A binder at this site on a PfkB family carbohydrate kinase from Mesotoga faced a mixed chemical problem. A strand offered hydrophobic side chains and backbone groups able to hydrogen bond, while the neighbouring loops and helices carried charges of both signs. The binder was a nanobody (VHH), numbered here sequentially along its chain. Nothing was measured in the laboratory: all structures and effects came from a model's predictions.

Target sequence: MLRYVSIITPNEMEMAELAGYNLGNEDATAKLHKMGCEDVLLRRGNKGVFFSGRSKSLVVLAFKVRVIDSTAAGDVFSGAFACSLDRKLDLHDSLRYACAAAALSVTRRGAQKSVPRNEEIESLLGE

Starting nanobody: QVQLQESGGGLVQPGGSLRLSCAASGTDVSSYQMGWYRQAPGKERELVASIDKYRYPQYAESVEGRFTISRDNVKNTLYLQMNSLKPEDTAMYYCRDFDSLSWGQGTQVTVSS

The two are predicted to dock like this:
């Protein structure tokens, strides 16, 4: 029995380990749903994210930026996503926000980088 | 019930153009995300283009600059304008309603000389 969690957020490697290799996003997430996962958010790095839920799905492609240091991109994405859900943004807007935050973070160098300021994220979304 | 009907596929020479249509019923093409996928024989179905509720389009890298997704809210129809077609664009093309998880039956596009 899968644990009581409303959403799992695998990256591409974790998805391949769970669902198998050489599957497209739709087929791979369908396998996870068959195994009992309710909601899946597949993180694809520089390709963006794919969400698959019980009654809806959603794709948000990554913002095109010049990558300098991708070390914290996953943590930045997760923090920004959680923040946007706390702000009551809908799923689409939350994923765009998190993708924008991650994109800004990879344009910066340093082990001390943090989630970008809201104003920076909103500026990228407005472009 | 949501129904999606694709049309506009066919045989075309490299460099040619086609316009695919997806007529929708039981859903509003403008209220959420809609998209086009394609599947070549023996390959996974892949996203080609999507358009969100704010009308922002997104494209797979392989088609960017050549394909344009759009929709007509009056006709409740999603379109894919395909220009500068290449043999590697040969596939069955499917309309996808992300709000209902619905697929159309597909329309075949074949690019060959």
């Amino acid at each position: 029995m899968l644990r009581y969690v409303s959403i799992i957020t695998p990256n591409e490697m974790e998805m391949a380990e769970l669902a198998g290799y050489n599957l497209g996003n739709e087929d791979a997430t369908a396998k996870l749903h068959k195994m009992g996962c309710e909601d899946v958010l597949l993180r694809r790095g520089n390709k963006g994210v794919f969400f698959s839920g019980r009654s809806k799905s959603l794709v948000v492609l990554a913002f095109k930026v010049r990558v300098i240091d991708s070390t914290a991109a996953g943590d930045v994405f997760s923090g920004a996503f959680a923040c946007s859900l706390d702000r009551k943004l809908d799923l689409h807007d939350s994923l765009r926000y998190a993708c924008a935050a991650a994109a800004l973070s990879v344009t910066r160098r340093g082990a001390q980088k943090s989630v970008p300021r809201n104003e920076e994220i909103e500026s990228l979304l407005g472009e | 019930q949501v129904q999606l009907q694709e049309s506009g596929g066919g045989l075309v020479q490299p460099g040619g153009s086609l316009r695919l249509s997806c007529a929708a019923s039981g859903t509003d093409v403008s209220s959420y995300q809609m998209g086009w996928y394609r599947q070549a024989p023996g390959k996974e179905r892949e996203l080609v283009a999507s358009i969100d509720k704010y009308r922002y389009p997104q494209y797979a890298e392989s088609v960017e600059g050549r394909f344009t997704i759009s929709r007509d809210n009056v006709k409740n129809t999603l379109y894919l304008q395909m220009n500068s077609l290449k043999p590697e664009d040969t596939a069955m093309y499917y309309c996808r309603d992300f709000d209902s998880l619905s697929w159309g039956q597909g329309t075949q596009v074949t690019v060959s000389s």

Initially, binder Y32, Q33 and F98 lay along the target's S57–V59 strand, and CDR2 met the target around H92 and D93. Each round made substitutions in the best design so far, called the template, and was judged against it.

## Round 1

Y56K in CDR2 and R96H in CDR3 were together predicted to stabilize the complex. Binder Y56 had only grazed target R96, and the lysine put a positive charge near that arginine. Binder H96 gave up a salt bridge to target E26 for faint contact with S57. These contacts did not explain the gain. The variant became the template.

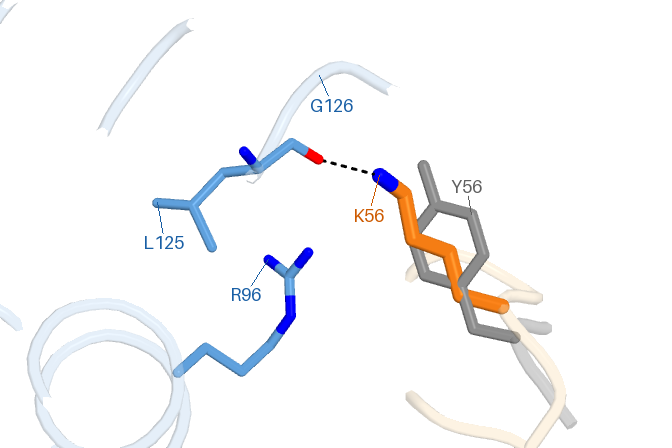
Y56K near target R96, L125 and G126, with the old side chain gray, the new one orange and target residues blue. Each close-up shows one of several predicted models, with close polar atoms joined by dashes; the description keeps to bonds found in a majority of the models.

## Round 2

Y54F in CDR2 and F98W in CDR3 were predicted to destabilize the complex severely. Binder Y54 had rested against target H92 and D93, hydrogen bonding to D93, while F98 covered target S57–V59 and paired backbones with S57. The variant could not be placed reliably. The missing hydroxyl, the bulkier ring or both may have been responsible.

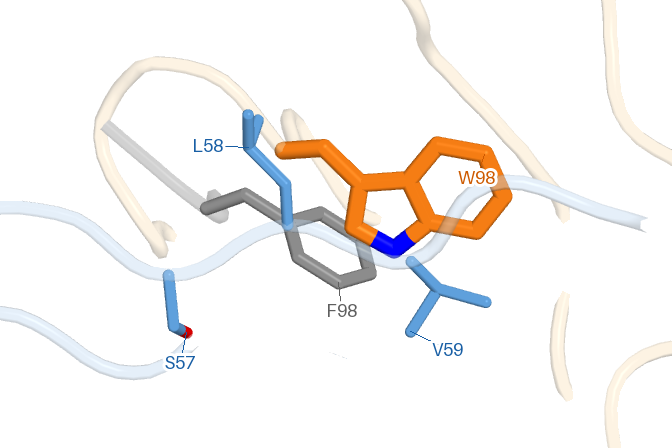
F98W beside target S57, L58 and V59.

## Round 3

H96R and L101N, both in CDR3, left predicted stability about the same, so the template was kept. The arginine regained the salt bridge to target E26 and leaned on F50. The asparagine traded leucine's packing along target S55–S57 for hydrogen bonds to S57 and the S55 backbone. Binder K53 lost its salt bridge to target D93, perhaps offsetting any gain.

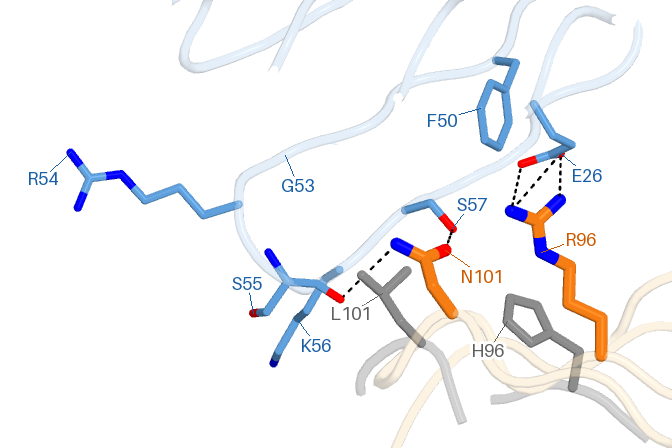
L101N and H96R with target E26, F50 and S55–S57.

## Round 4

A large predicted destabilization followed D52N in CDR2 and D99N in CDR3. Binder D52 had touched and hydrogen bonded to target H92, and D99 had formed a salt bridge with target K56. Both amides preserved shape while removing negative charge. No dependable binding mode emerged to show which change mattered.

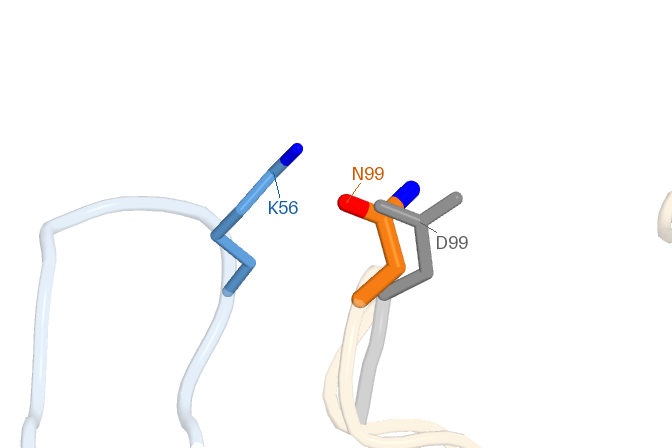
D99N near target K56, with the variant superposed on the template's pose.

## Round 5

D99Y with L101I was predicted to destabilize the complex. The tyrosine replaced the salt bridge to target K56 with glancing contact at S55 and K56, while isoleucine covered the same residues as leucine. Binder K53 also lost its pairing with target D93. The loss of polar contacts seemed the likelier cause.

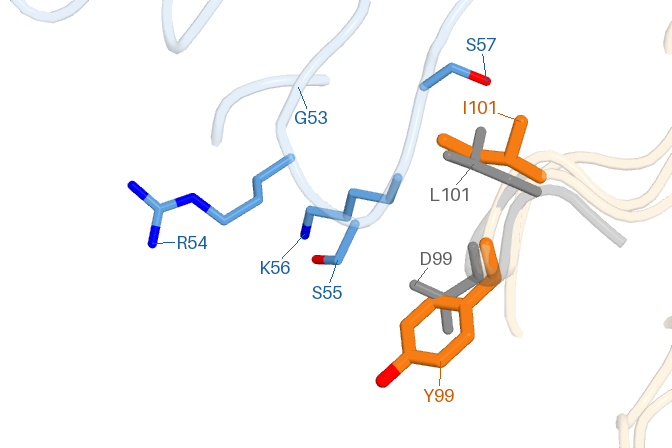
L101I and D99Y beside target G53–S57.

## Round 6

S50T in CDR2 and D99N were predicted to stabilize the complex. Binder S50 had skimmed target V59, and the threonine made no lasting contact. N99 held target K56 through a hydrogen bond in place of the salt bridge. The gain had no obvious source, but it showed that position 99 could go without a charge, casting suspicion on D52N in round 4. Both substitutions entered the template.

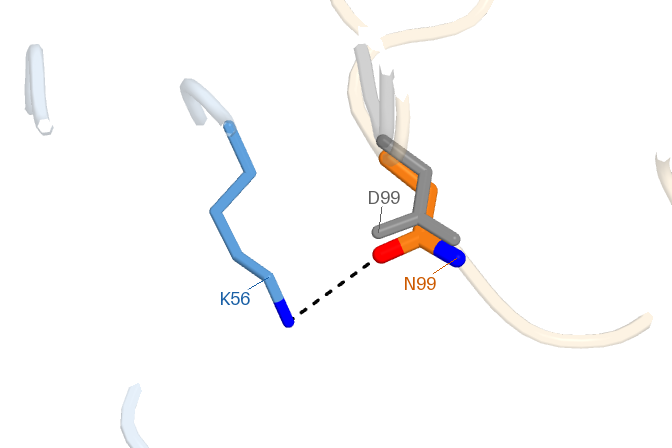
D99N beside target K56.

## Round 7

Y54R and F98Q sharply destabilized the predicted complex. Flexible polar chains replaced the rings that had lain against target H92 and D93 and along S57–V59, and the model found no trustworthy placement. Glutamine was probably a poor cover for the target's hydrophobic L58 and V59, though its effect was not isolated.

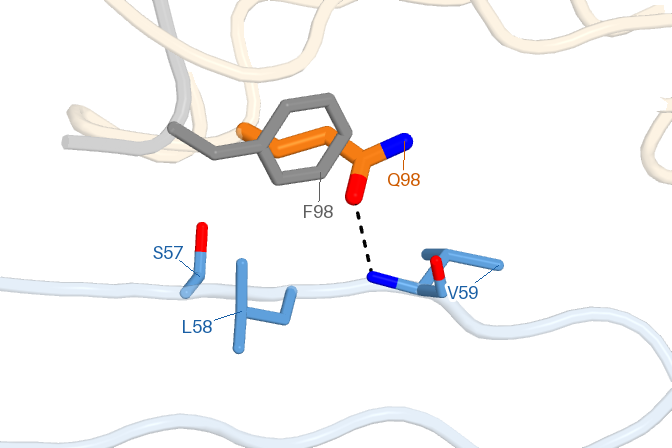
F98Q with target S57, L58 and V59.

## Round 8

Q33F in CDR1 and Y54W were predicted to be strongly destabilizing. Binder Q33 had contacted target L58 and hydrogen bonded to the V59 backbone, a bond no phenylalanine side chain can make. Tryptophan removed the hydroxyl available to target D93. The variant's position was too uncertain for new contacts to be read.

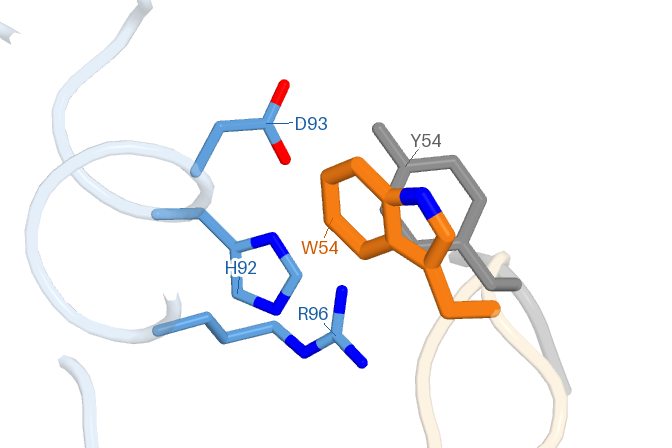
Y54W near target H92, D93 and R96, with the variant overlaid on the template's pose.

## Round 9

With K53Y in CDR2 and F98S, predicted stability fell steeply. Binder K53 had formed salt bridges with target D90 and D93, which tyrosine could not replace, and serine offered little to cover target S57–V59. Either loss could have explained why the model settled on no convincing arrangement.

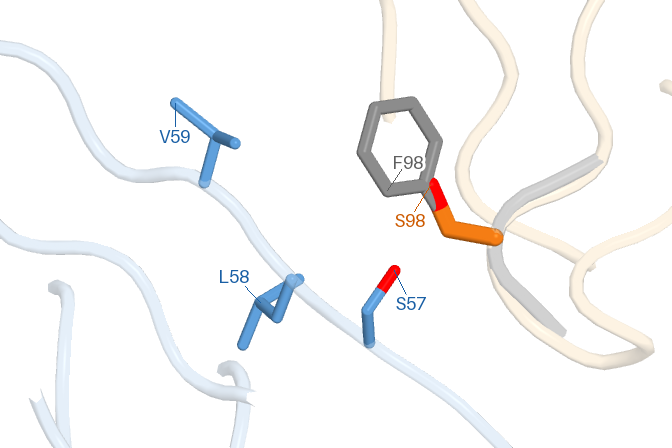
F98S near target S57–V59, with the variant superposed on the template's pose.

## Round 10

Y32D in CDR1 and N99Y were predicted to destabilize the complex greatly. Binder Y32 had lain against target K56 and L58 and hydrogen bonded to the S57 backbone, whereas aspartate only brushed L58. Y99 lost the hydrogen bond to target K56 and made scant contact, as in round 5. This stretch of the target was left poorly held.

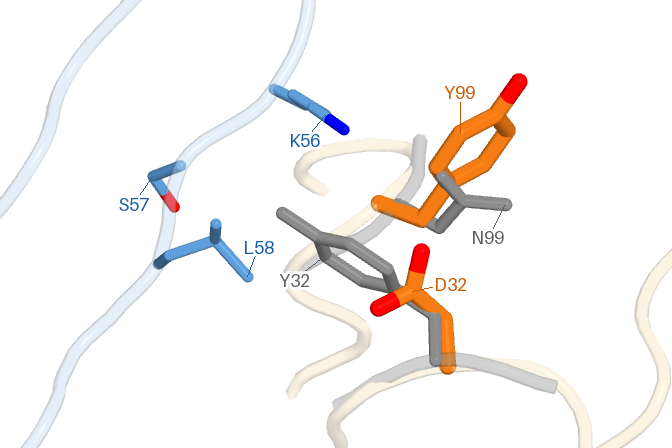
Y32D and N99Y beside target K56, S57 and L58.

## Round 11

Y54N and Q58N, both in CDR2, brought a large predicted destabilization. N54 had no persistent contact where tyrosine had reached target H92 and D93. N58 still touched target L61 but lost the hydrogen bond to its backbone, and binder E64 lost its salt bridge to target K64. Both asparagines were plausibly too short.

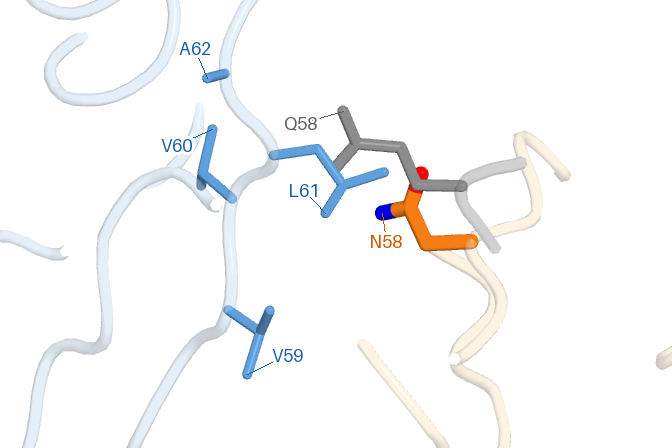
Q58N beside target V59–A62.

## Round 12

Y59I in CDR2 and L101G in CDR3 made no appreciable difference to predicted stability, and the template stood. Either residue at binder position 59 only grazed target L61. Glycine gave up most of leucine's contact with target S55–S57, suggesting that this packing contributed little.

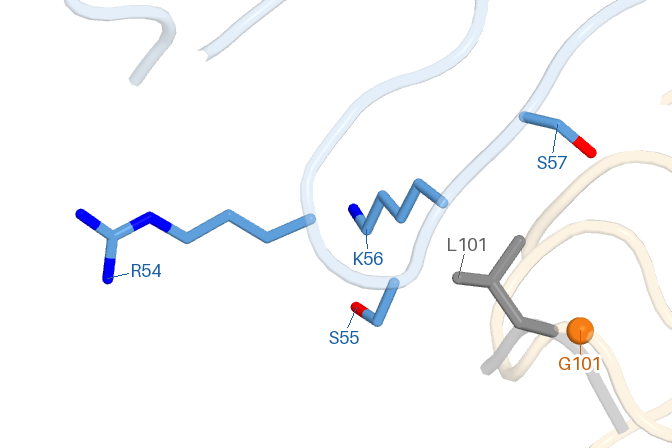
L101G beside target R54–S57.

## Round 13

Y32D with K56R was predicted neither to stabilize nor to destabilize the complex, and was not carried forward. This time binder D32 replaced tyrosine's strand contacts with a salt bridge to target K56. Binder R56, unlike the marginally engaged lysine, paired with target D93 and lay against target R96 despite their like charges. The new salt bridges may have compensated for binder Y54 losing H92 and D93.

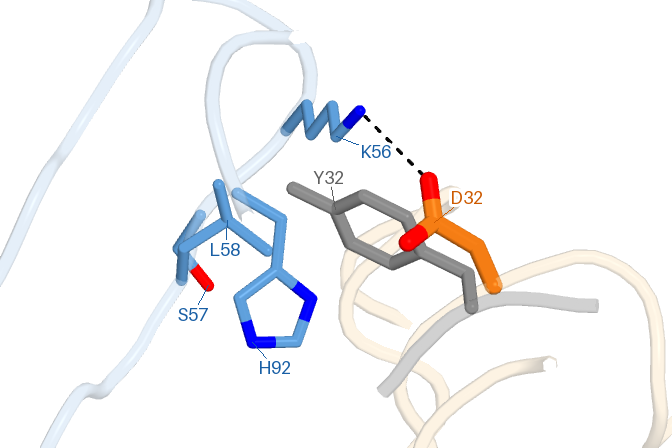
Y32D with target K56, S57, L58 and H92.

## Round 14

D52W and L101F were predicted to destabilize the complex markedly. Tryptophan kept aspartate's contact with target H92 and added L58, while phenylalanine covered S55–S57 as leucine had. Binder R55 picked up target D90 and H92, but binder K53 lost D90 and Y54 lost H92. The bulky tryptophan may have disturbed its CDR2 neighbours.

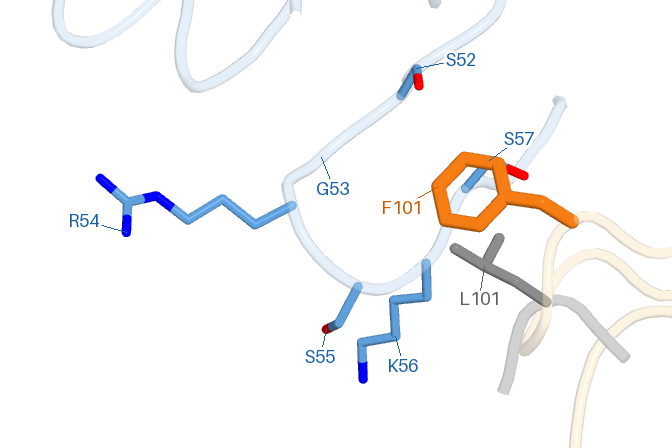
L101F beside target S52–S57.

## Round 15

H96K and S100T in CDR3 were predicted to stabilize the complex, and this variant became the template. Where histidine had skimmed target S57, lysine hydrogen bonded to it and formed a salt bridge with E26. Framework Y37 and W103 also closed against target E26. T100, like serine, hardly reached target S55. Lysine was the likelier contributor, although arginine's similar salt bridge in round 3 had brought no net gain.

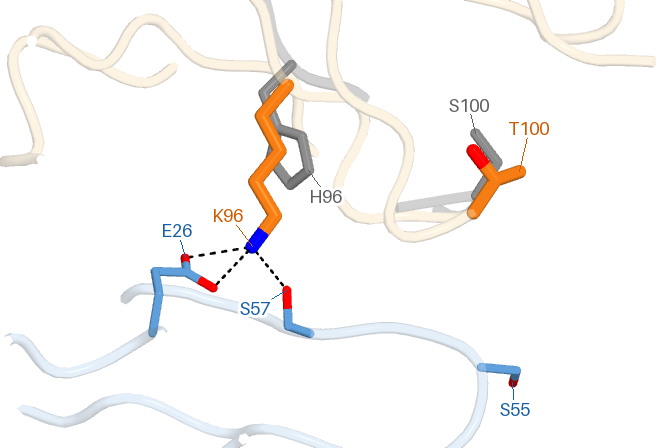
H96K and S100T with target E26, S55 and S57.

## Round 16

Y54S and F98V heavily destabilized the predicted complex. Serine lost tyrosine's hold on target H92 and D93. Valine still touched target S57–V59, but without the backbone hydrogen bond to S57. The nanobody shifted, parting binder Y37 from target E26 and bringing binder K53 near the like-charged target K56.

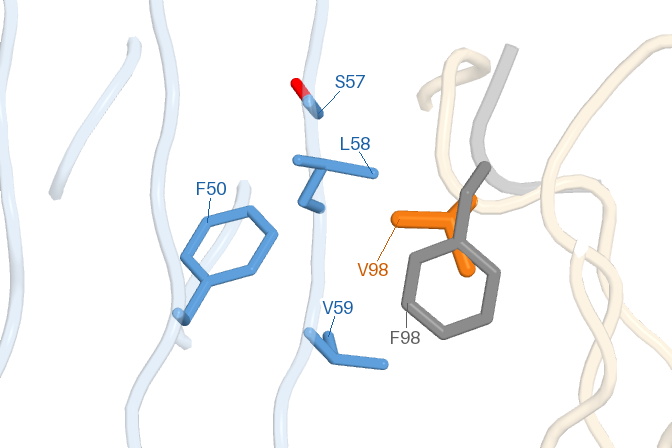
F98V with target F50 and S57–V59, with the old binder overlaid on the new pose.

## Round 17

Y54W with L101V was predicted to be highly destabilizing. Tryptophan retained target H92 but lost D93, and binder D52 came away from H92. Valine kept target K56 and S57 but not S55. Since even glycine had been tolerated at position 101, the tryptophan was the more probable cause.

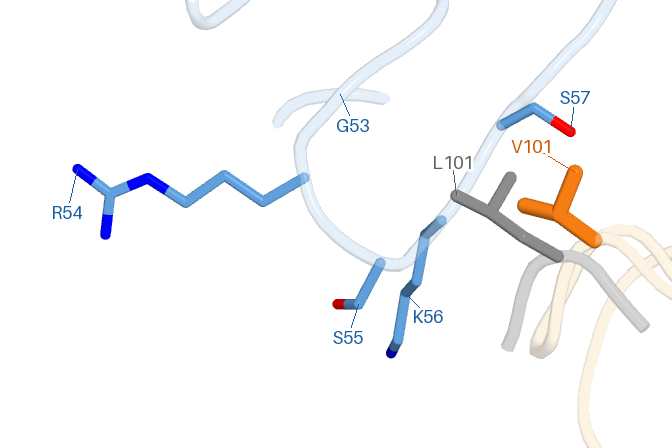
L101V beside target G53–S57.

## Round 18

Y54Q and Y59W were predicted to destabilize the complex. Glutamine made no steady contact in tyrosine's place, and binder D52 and K53 lost their polar bonds to target H92 and D93, respectively. W59 remained as peripheral to target L61 as Y59 had been, again pointing toward position 54.

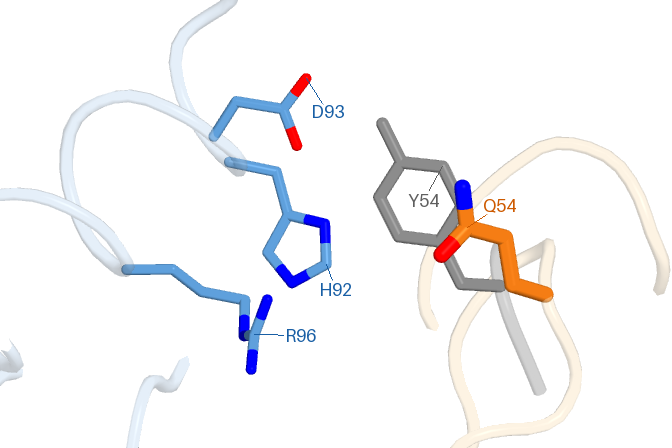
Y54Q near target H92, D93 and R96.

## What the predictions favored

The best design came from round 15 and differed from the start by S50T, Y56K, R96K, D99N and S100T. Its complex was predicted to be far more stable, with a confidently modelled interface.

Final nanobody: QVQLQESGGGLVQPGGSLRLSCAASGTDVSSYQMGWYRQAPGKERELVATIDKYRKPQYAESVEGRFTISRDNVKNTLYLQMNSLKPEDTAMYYCKDFNTLSWGQGTQVTVSS

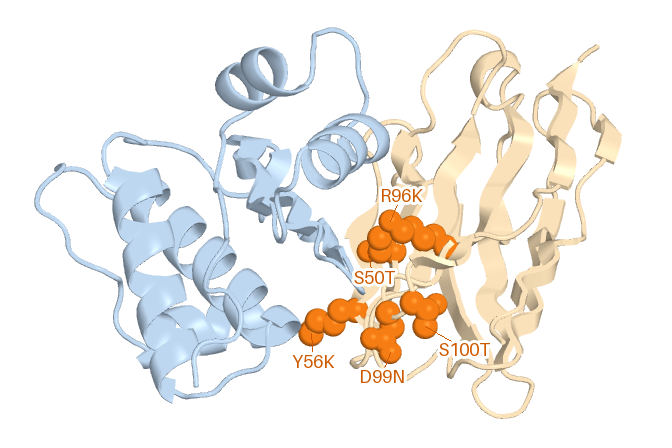
The whole final complex, with the target pale blue, the binder pale orange and side chains changed from the start as orange spheres.

Along the target's S57–L61 strand, the predictions favored hydrophobic cover combined with hydrogen bonds to the backbone, supplied by binder F98, Y32, Q33 and Q58. Near the target's helix they favored D52 against H92 and R96, a positive K53 for D90 and D93, and Y54 with both its ring and its hydroxyl. Binder K96 suited target E26 and S57, and a small polar residue at 99 suited target K56. Binder positions 59 and 101 appeared more permissive.

The predictions disfavored replacing binder Y54, F98 or D52, shortening Q58, and putting tyrosine at 99. Because substitutions always came in pairs, these preferences remained inferences, best supported at positions 54 and 98, where varied replacements all accompanied a loss of predicted stability.